# Side-chain swaps in a helical minibinder against XerD

This site on the tyrosine recombinase XerD poses a problem of mixed chemistry. Exposed leucines and isoleucines lie among histidines, arginines and acidic residues, so a binder must cover nonpolar surface while accommodating polar groups that are costly to remove from water.

Target sequence: MGFIAQFLEMLLAERALSKNSILSYKRDLFDFQNYLAKHKLSELNITTENIRDWIEYLASNDLQARSINRKISTIKSYYEFLISENHTAFNPVLNVDLPKYQNKLPEILSIAQIKSLLEHCSQDNSPEGIRLNAMIHLLYASGLRVSELVSLKLADILTNKTSKGEVRKIFSVLGKGNKERVIVINEQAVISIAKYLTIRGVFVNKAKPRNLIYLFPSSALAGYMTRQNFAILLKSAALYAGLNPEYISPHILRHSFASHLLEGGADLRVIQELLGHADISTTQIYTHLQTNHLKKALLRHPLNKN

Starting binder sequence: MRSRSDEEAIERGKEFVRRHREAMESGDPESIRYLIWSMLELDYIIEEFGPDGEVSADDFEEEIRFLRRVLARLRR

Modelled complex:
């Protein structure tokens, strides 16, 4: 009880830690203490075998391996704290074998799967097919968030403010926290968007002229295609392209973009800037970055090499 | 205020980062991949569950601080 409070205060040492972060650690520690009390164990005298018994108890109550591993990670940190404060000399969790679970990173689409998806989409000459093809090309070429993609304005991507302007290869988007970042797209994305602009008028709702400002207008309340509808259309296209739609999502496309850039040799800094990780990155000086570095990184993308 | 699905999403993000802390701290060449995946996963959860302010970066302060330390180490 007192030691848990001290541990949680140590986690707050910088006074920037949120209450929600503390509540997460609290739940795991509370569950641990309840187990100790129920089994008449002392937290200062607990053995590695007692921890193994706890893991078996959690598994027998149908807790998933990932939840068990999370609880064990929290307890490991707690005993590291107890050792650092000289309350005990032994970490009973140090050498515990965790229940097996998939340690792999989430699967992404291969370059071949991306090519198959794009090839399939290019064959659908309906207005809806042309729109979806442009959206997938743009998303995969840029690493845009899906929320940024669907709400993109004509003024953001065209050399003038009308659909008759030329598509920019380099433009800015306003991301989370009102922070801008530069987007660079490839020639195939430019071509696919240009083709879409010739039929964009089909999707303009004459009763809602405010949707005219969006690149992908729709009858939806916001005036542009919803993220959910785009995800549905993407899964449908993936199914007909011979891919498993359960492994296809706008998020997985974004992961695939980042992974393929890394495989092509892009610097971690460039990947961070393109993805717009402002909340995590401490570097925000993109106005001082040379556009040539971004162009070089994108030329290393496997689809641009071939 | 916060729905059960919002709480489950926060826990999923925290679990993802926790599960991969050792890999990110190891200094292996693969540490970069775990860093990128962790950053993208948190970013996705905040985007998907956060438009009304129910899930935000504040829910991941410890995880973000850790990821920043990993990022700084890898930039050296």
């Amino acid at each position: 009880m007192g030691f848990i409070a001290q541990f949680l205060e140590m986690l707050l040492a910088e006074r920037a830690l949120s209450k929600n972060s503390i509540l997460s650690y609290k739940r795991d520690l509370f569950d641990f203490q309840n187990y100790l009390a129920k089994h008449k164990l002392s937290e200062l005298n607990i053995t590695t075998e007692n921890i193994r018994d706890w893991i078996e108890y959690l598994a027998s109550n149908d807790l998933q391996a990932r939840s068990i591993n999370r609880k064990i990670s929290t307890i490991k940190s707690y005993y590291e704290f107890l050792i650092s404060e000289n309350h005990t000399a032994f970490n009973p969790v140090l050498n515990v074998d965790l229940p097996k679970y998939q340690n792999k990173l989430p699967e992404i689409l291969s370059i071949a799967q991306i090519k198959s998806l794009l090839e399939h989409c290019s064959q659908d000459n309906s207005p809806e097919g042309i729109r979806l093809n442009a959206m997938i090309h743009l998303l995969y070429a840029s690493g845009l968030r899906v929320s940024e993609l669907v709400s993109l304005k004509l003024a953001d991507i065209l050399t003038n403010k009308t659909s008759k302007g030329e598509v920019r290869k380099i433009f800015s988007v306003l991301g989370k926290g009102n922070k801008e970042r530069v987007i660079v797209i490839n020639e195939q994305a430019v071509i696919s968007i240009a083709k879409y602009l010739t039929i964009r008028g089909v999707f303009v709702n004459k009763a809602k002229p405010r949707n005219l400002i969006y690149l992908f207008p729709s009858s939806a309340l916001a005036g542009y295609m919803t993220r959910q509808n785009f995800a549905i259309l993407l899964k449908s296209a993936a199914l007909y392209a011979g891919l498993n739609p359960e492994y296809i999502s706008p998020h997985i496309l974004r992961h695939s973009f980042a992974s393929h850039l890394l495989e092509g040799g892009a610097d971690l800094r460039v990947i961070q800037e393109l993805l717009g990780h402002a909340d995590i990155s401490t570097t925000q000086i993109y106005t001082h970055l040379q556009t040539n570095h971004l162009k070089k990184a994108l030329l290393r993308h496997p689809l641009n090499k071939n | 205020m916060r729905s059960r699905s919002d709480e489950e999403a926060i826990e999923r993000g925290k679990e993802f980062v926790r599960r991969h802390r050792e890999a990110m701290e190891s200094g292996d060449p693969e540490s970069i991949r775990y860093l990128i995946w962790s950053m993208l996963e948190l970013d996705y959860i905040i985007e998907e569950f956060g438009p009304d302010g129910e899930v935000s970066a504040d829910d991941f302060e410890e995880e973000i601080r850790f990821l920043r330390r990993v990022l700084a180490r890898l930039r050296r």

All structures and binding outcomes described here are computed predictions, and none comes from an assay.

The binder has 76 residues, so every residue numbered above 100 belongs to the target. At the start, binder helix 2 supplies most of the interface, helix 3 meets the target from Leu268 to Thr283, and helix 1 touches Pro106.

## Trial 1: K14R, D43M, E48D, A57K

With K14R, D43M, E48D and A57K in the starting binder, predicted binding goes down. Beforehand, Asp43 in helix 2 forms salt bridges with target Arg145, Lys176 and Arg254, and Glu48 pairs with Arg227. Ala57 in helix 3 rests against Asp279, while Lys14 in helix 1 has no steady partner. The variant cannot be placed reliably. Removing a carboxylate from a basic cluster is a plausible cause, although D43M is not isolated.

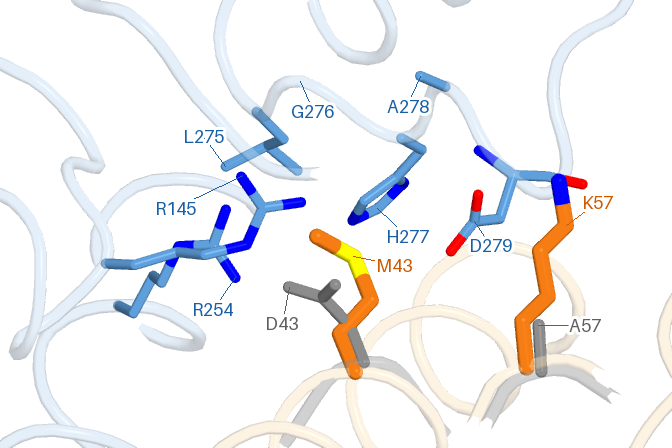
D43M and A57K, laid onto the earlier pose, with old side chains gray, new ones orange, and target residues including Arg145, Arg254 and Asp279 blue. In every panel, a dashed line is a polar contact in that particular model; the description keeps to bonds found in a majority of the models.

## Trial 2: L71F, R75V

The L71F, R75V variant is predicted to gain affinity over the start, and becomes the best design so far. In helix 3, Leu71 contacts target Leu268, Gln272 and Ser281, whereas Phe71 covers Leu268, Arg269 and Gln272. Arg75 hydrogen-bonds to Thr283 but sits near the like-charged Arg269. Val75 instead lies against Leu268 and Arg269, with a backbone hydrogen bond to the latter.

The pose shifts, bringing binder Ile32 and Leu74 onto Leu268. Reduced repulsion and fuller nonpolar burial may both contribute.

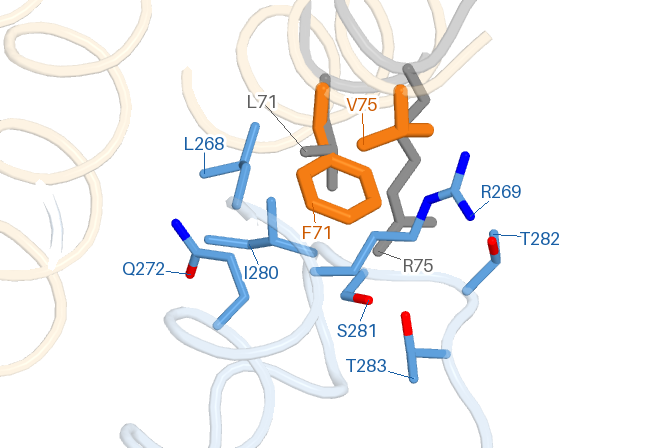
L71F and R75V with target Leu268, Arg269, Gln272 and Thr283.

## Trial 3: I36E, L67A

Together, I36E and L67A greatly weaken the predicted interaction. Ile36 in helix 2 sits among target Leu262, Leu268 and Ile271, while Leu67 in helix 3 only grazes Ile280. No dependable pose emerges for the variant. The likelier culprit is Glu36, whose charge would be costly to bury in that nonpolar patch.

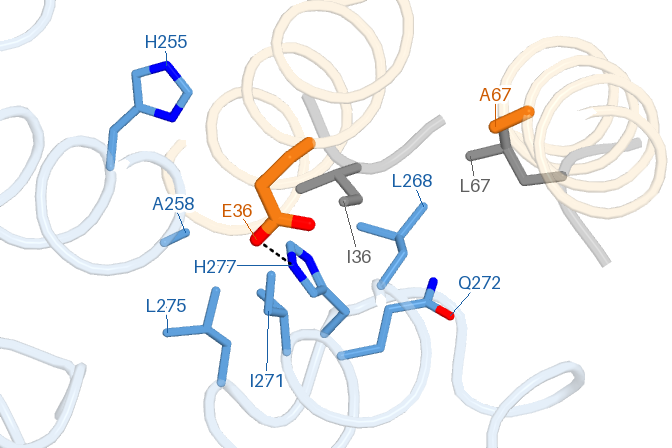
I36E and L67A with target Leu268, Ile271 and Leu275.

## Trial 4: Y44Q

Given Y44Q, predicted binding stays level, and the swap is not kept. Either side chain at this helix 2 position leans on target His251, suggesting that the ring is dispensable. Target Arg227 loses its salt bridge to Glu48 and gains a backbone hydrogen bond with Glu47.

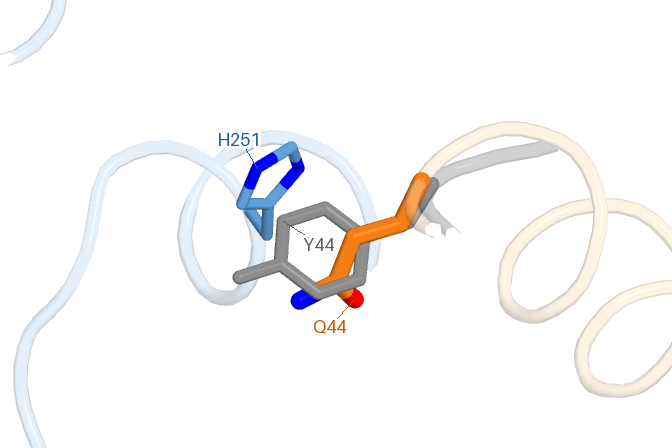
Y44Q with target His251.

## Trial 5: R33K, W37Q, I46V, E47W

Computed binding for the R33K, W37Q, I46V, E47W variant is far weaker than for the best design so far. Before these helix 2 swaps, Arg33 contacts target Leu262, Trp37 covers Ile108 and His255, and Ile46 brushes Lys176. Glu47 lies against Arg145 and hydrogen-bonds to both the side chain and backbone of Ser147. The variant's placement is uncertain, but losing the broad ring at 37 or the carboxylate at 47 could explain the drop.

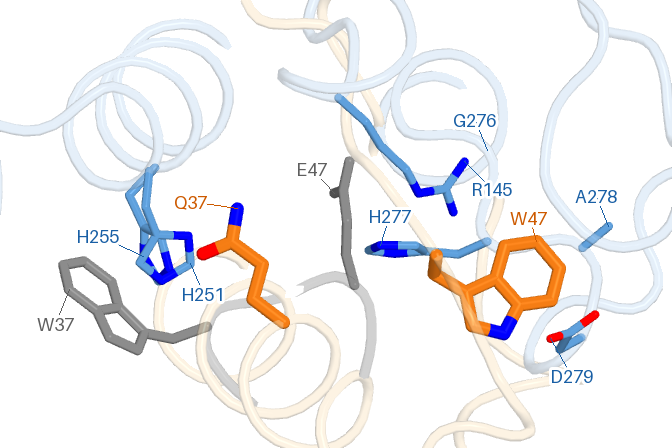
E47W and W37Q, laid onto the earlier pose, with target Arg145, His251 and His255.

## Trial 6: I32M, M39A, I46Q, F71V

For I32M, M39A, I46Q and F71V, the predicted effect on binding is unfavorable. Met32 keeps target Leu262 but loses Leu268, and Ala39 keeps His277 but loses Gln272 and Ile280. Val71 reaches only Gln272, and binder Val75 also leaves Leu268. This thinner packing probably outweighs a new hydrogen bond from Gln46 to Lys176.

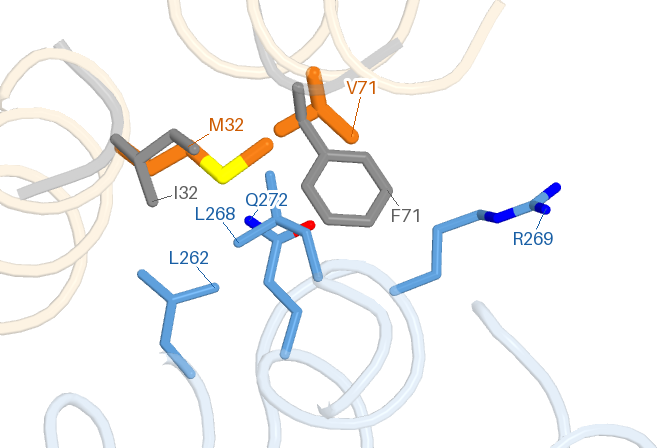
F71V and I32M, with the old binder laid onto the new pose, beside target Leu262, Leu268, Arg269 and Gln272.

## Trial 7: I32A

With I32A alone, predicted binding goes up, and the swap is carried forward. Early in helix 2, alanine touches target Leu262 and Leu268 as isoleucine does. Binder Met39 loses its contact with Gln272, and Val75 its hydrogen bond to Arg269. The contacts do not explain the gain, though a smaller side chain may let the helix seat more easily.

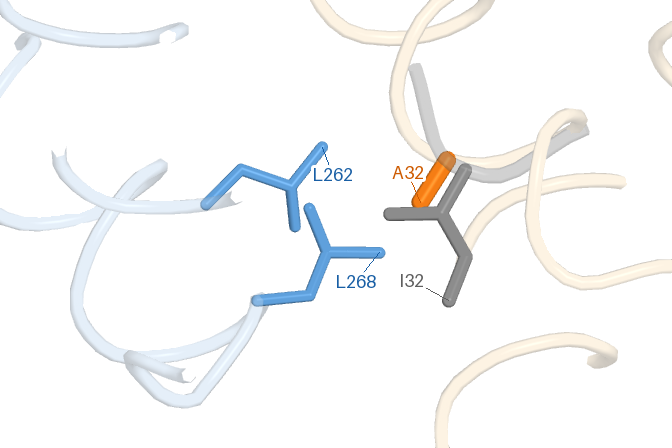
I32A with target Leu262 and Leu268.

## Trial 8: R33K, A72E

The R33K, A72E variant is expected to keep the affinity of the best design so far, and is not adopted. Arg33 skims target Leu262 and Glu263, and Lys33 skims only Leu262. In helix 3, Glu72 just reaches Thr282, where alanine has no stable contact. Such marginal contacts fit the unchanged outcome.

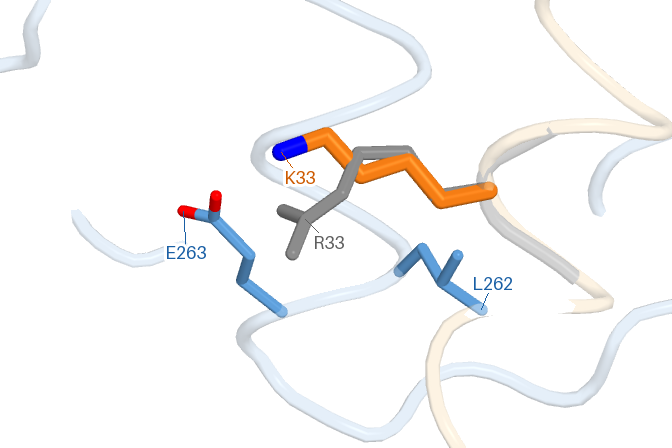
R33K, with the old binder laid onto the new pose, beside target Leu262 and Glu263.

## Trial 9: M39V, D43M, E48F, F71L

The combination of M39V, D43M, E48F and F71L sharply weakens the modelled interaction. It removes the charges that pair Asp43 with target Arg145 and Arg254, and Glu48 with Arg227. It also shortens Met39, which lies on His277 and Ile280, and removes the Phe71 ring spanning Leu268, Arg269, Gln272 and Ile280. Without a trustworthy pose or single swaps, the loss cannot be apportioned.

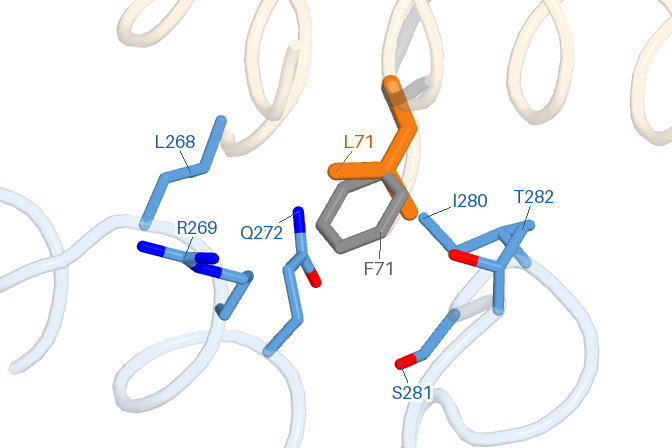
F71L, laid onto the earlier pose, with target Leu268, Arg269, Gln272 and Ile280.

## Trial 10: E41L, D43G, E48P, L67Y

Given E41L, D43G, E48P and L67Y, predicted binding drops steeply. Beforehand, Glu41 scarcely meets target His251 and Leu67 has no steady contact, whereas Asp43 and Glu48 hold salt bridges to the target's arginines. The new binding geometry is unresolved. Losing these carboxylates is a likely cost, and glycine and proline may also destabilize helix 2.

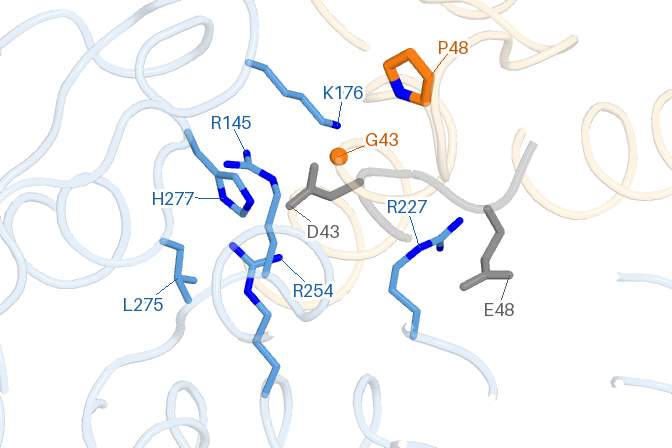
D43G and E48P, laid onto the earlier pose, with target Arg145, Lys176, Arg227 and Arg254.

## Trial 11: W37H, L40S

Modelled binding for the W37H, L40S variant is weaker than for the best design so far. In the middle of helix 2, Leu40 nestles among target Arg254, His255, Leu275 and His277, while Ser40 only touches His255 and hydrogen-bonds to His277. Trp37 rests on His255, but His37 meets Ile108 instead. The pose shifts, and binder Glu47 loses its bond to the Ser147 backbone. The smaller, more polar pair appears to fill this surface less well.

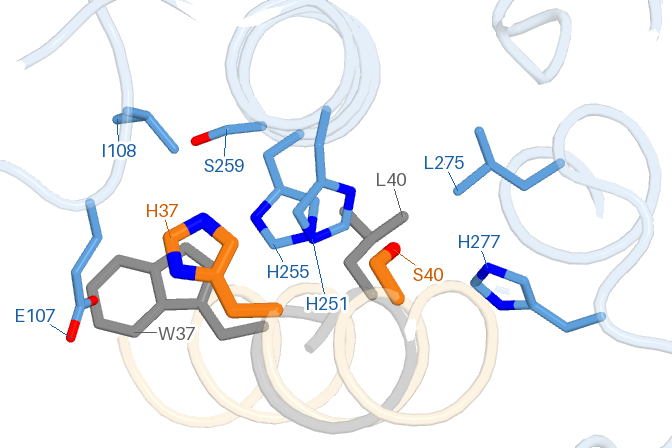
L40S and W37H with target Ile108, His255, Leu275 and His277.

## Trial 12: R33K, Y34R, I36L, A72E

For R33K, Y34R, I36L and A72E, the predicted effect is favorable, and all four are carried forward. Where Arg33 makes only glancing contact, Lys33 lies along target Leu105 and Leu262 and forms a salt bridge with Glu263. Arg34 replaces an unengaged tyrosine, contacting Leu105 and hydrogen-bonding to the Asn103 backbone. Leu36 keeps isoleucine's nonpolar partners, and Glu72 grazes Thr282. Binder His20 and Glu30 also gain contacts with Asn103 and Leu105, respectively.

Since R33K with A72E is neutral in trial 8, the gain seems to require Y34R, I36L or both, perhaps through closer engagement of this target loop.

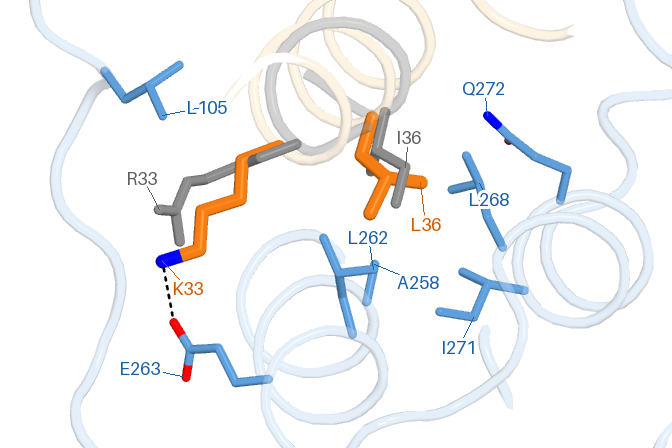
I36L and R33K with target Leu105, Leu262, Glu263, Leu268 and Ile271.

## Trial 13: F49Y

With F49Y, predicted binding stays put, and Phe49 is retained. Neither ring, late in helix 2, engages the target steadily. A new contact between binder Arg19 and target Tyr101 brings no evident benefit.

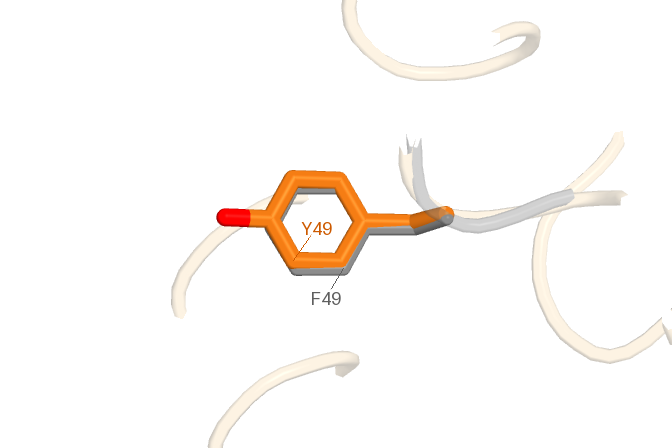
F49Y, with the old binder laid onto the new pose and no target residue close enough to draw.

## Trial 14: E48M

The E48M variant is predicted to match the affinity of the best design so far, and is not kept. Methionine lies against target Arg227 in place of glutamate's salt bridge. Either that ion pair contributes little or packing makes up for it.

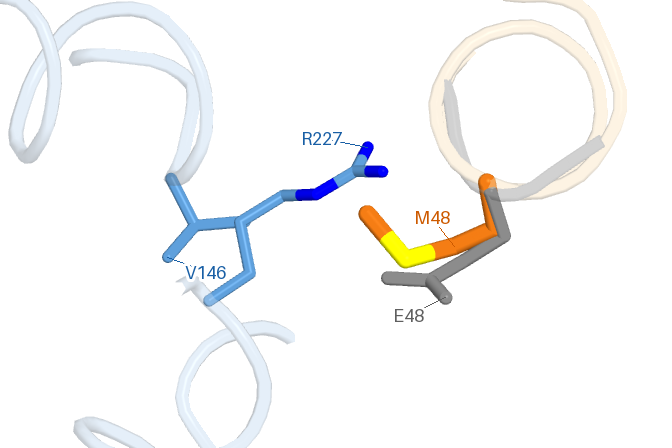
E48M, with the old binder laid onto the new pose, beside target Val146 and Arg227.

## Trial 15: K14R, S56T

K14R and S56T leave the predicted interaction unchanged, and neither is adopted. These conservative swaps, in helix 1 and a binder loop, have no persistent target contact before or after.

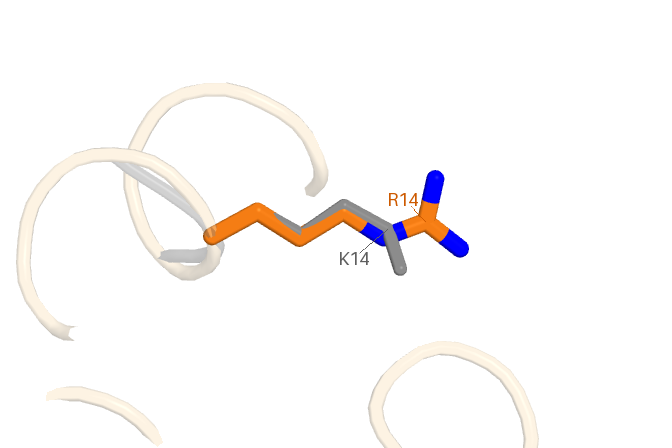
K14R, with the old binder laid onto the new pose and no target residue near enough to show.

## Trial 16: E48M, P51E

Given E48M and P51E, computed binding stays level, so the best design so far stands. Met48 again rests on target Arg227, while Glu51, replacing a loop proline without steady contacts, takes over the salt bridge. Binder Glu47 adds contacts with Arg145 and Arg227, and Leu36 with Ala258, while Lys33 leaves Leu262. These exchanges appear to balance.

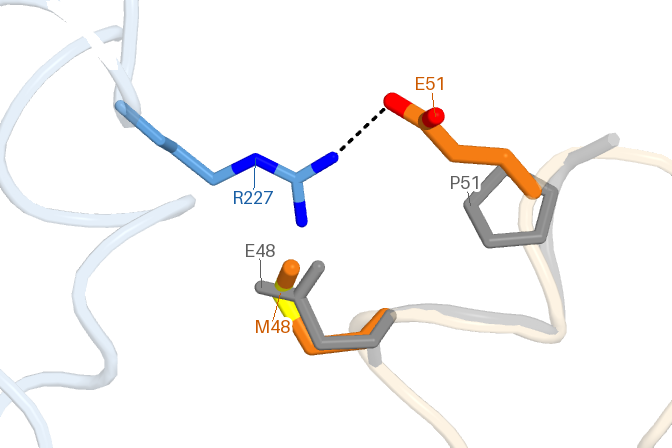
E48M and P51E, with the old binder laid onto the new pose, beside target Arg227.

## Trial 17: L40E, L67I, E72L, V75N

Predicted binding for the L40E, L67I, E72L, V75N variant is weaker than for the best design so far. Glu40 gains a salt bridge with target Arg254 and a hydrogen bond to His277 but loses His255. Asn75 keeps Arg269 and gives up Leu268, Leu72 settles on Thr282, and position 67 still only brushes Ile280.

The pose shifts, adding hydrogen bonds from Trp37 to Ser259 and Glu41 to His251, but separating binder Phe16 and His20 from the target's Asn103 to Pro106 stretch. The new polar bonds may not repay the lost packing and the cost of burying a charge.

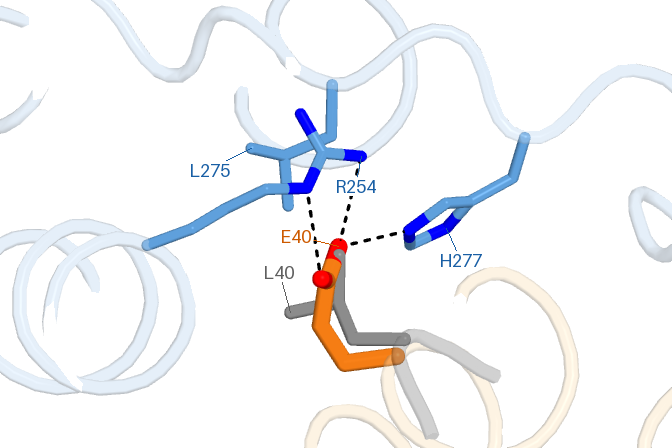
L40E, with the old binder laid onto the new pose, beside target Arg254, Leu275 and His277.

## The final design

The best design overall comes from trial 12 and is predicted to bind far better than the start. It carries I32A, R33K, Y34R, I36L, L71F, A72E and R75V.

Final sequence: MRSRSDEEAIERGKEFVRRHREAMESGDPESAKRLLWSMLELDYIIEEFGPDGEVSADDFEEEIRFLRRVFERLVR

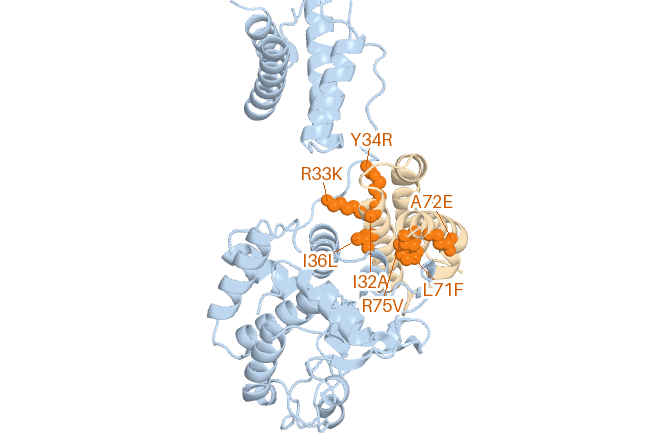
The final complex, with the target pale blue, the binder pale orange and side chains that differ from the start as orange spheres.

## What this target wants from a binder

The predictions favor nonpolar coverage around target Leu262, Leu268 and Ile271, with a small residue at binder position 32, an aliphatic one at 36, phenylalanine at 71 and valine at 75. They also favor bulky Trp37 and nonpolar Met39 and Leu40 around target His255 and His277. Among the gains, only I32A is isolated, so most of these preferences are inferred from grouped swaps.

On the polar side, the favored designs keep Asp43 against target Arg145 and Arg254, and Glu47 bonded to Ser147. Long basic side chains at 33 and 34 extend the interface to Glu263 and the Asn103 loop. Binder positions 14, 44, 49, 51 and 56 tolerate the swaps tried, and 48 accepts methionine.

The predictions disfavor variants that remove the carboxylate at 43, put charge at 36 or 40, shrink the rings at 37 or 71, or bring glycine and proline into helix 2. A positive charge beside target Arg269 also appears best avoided.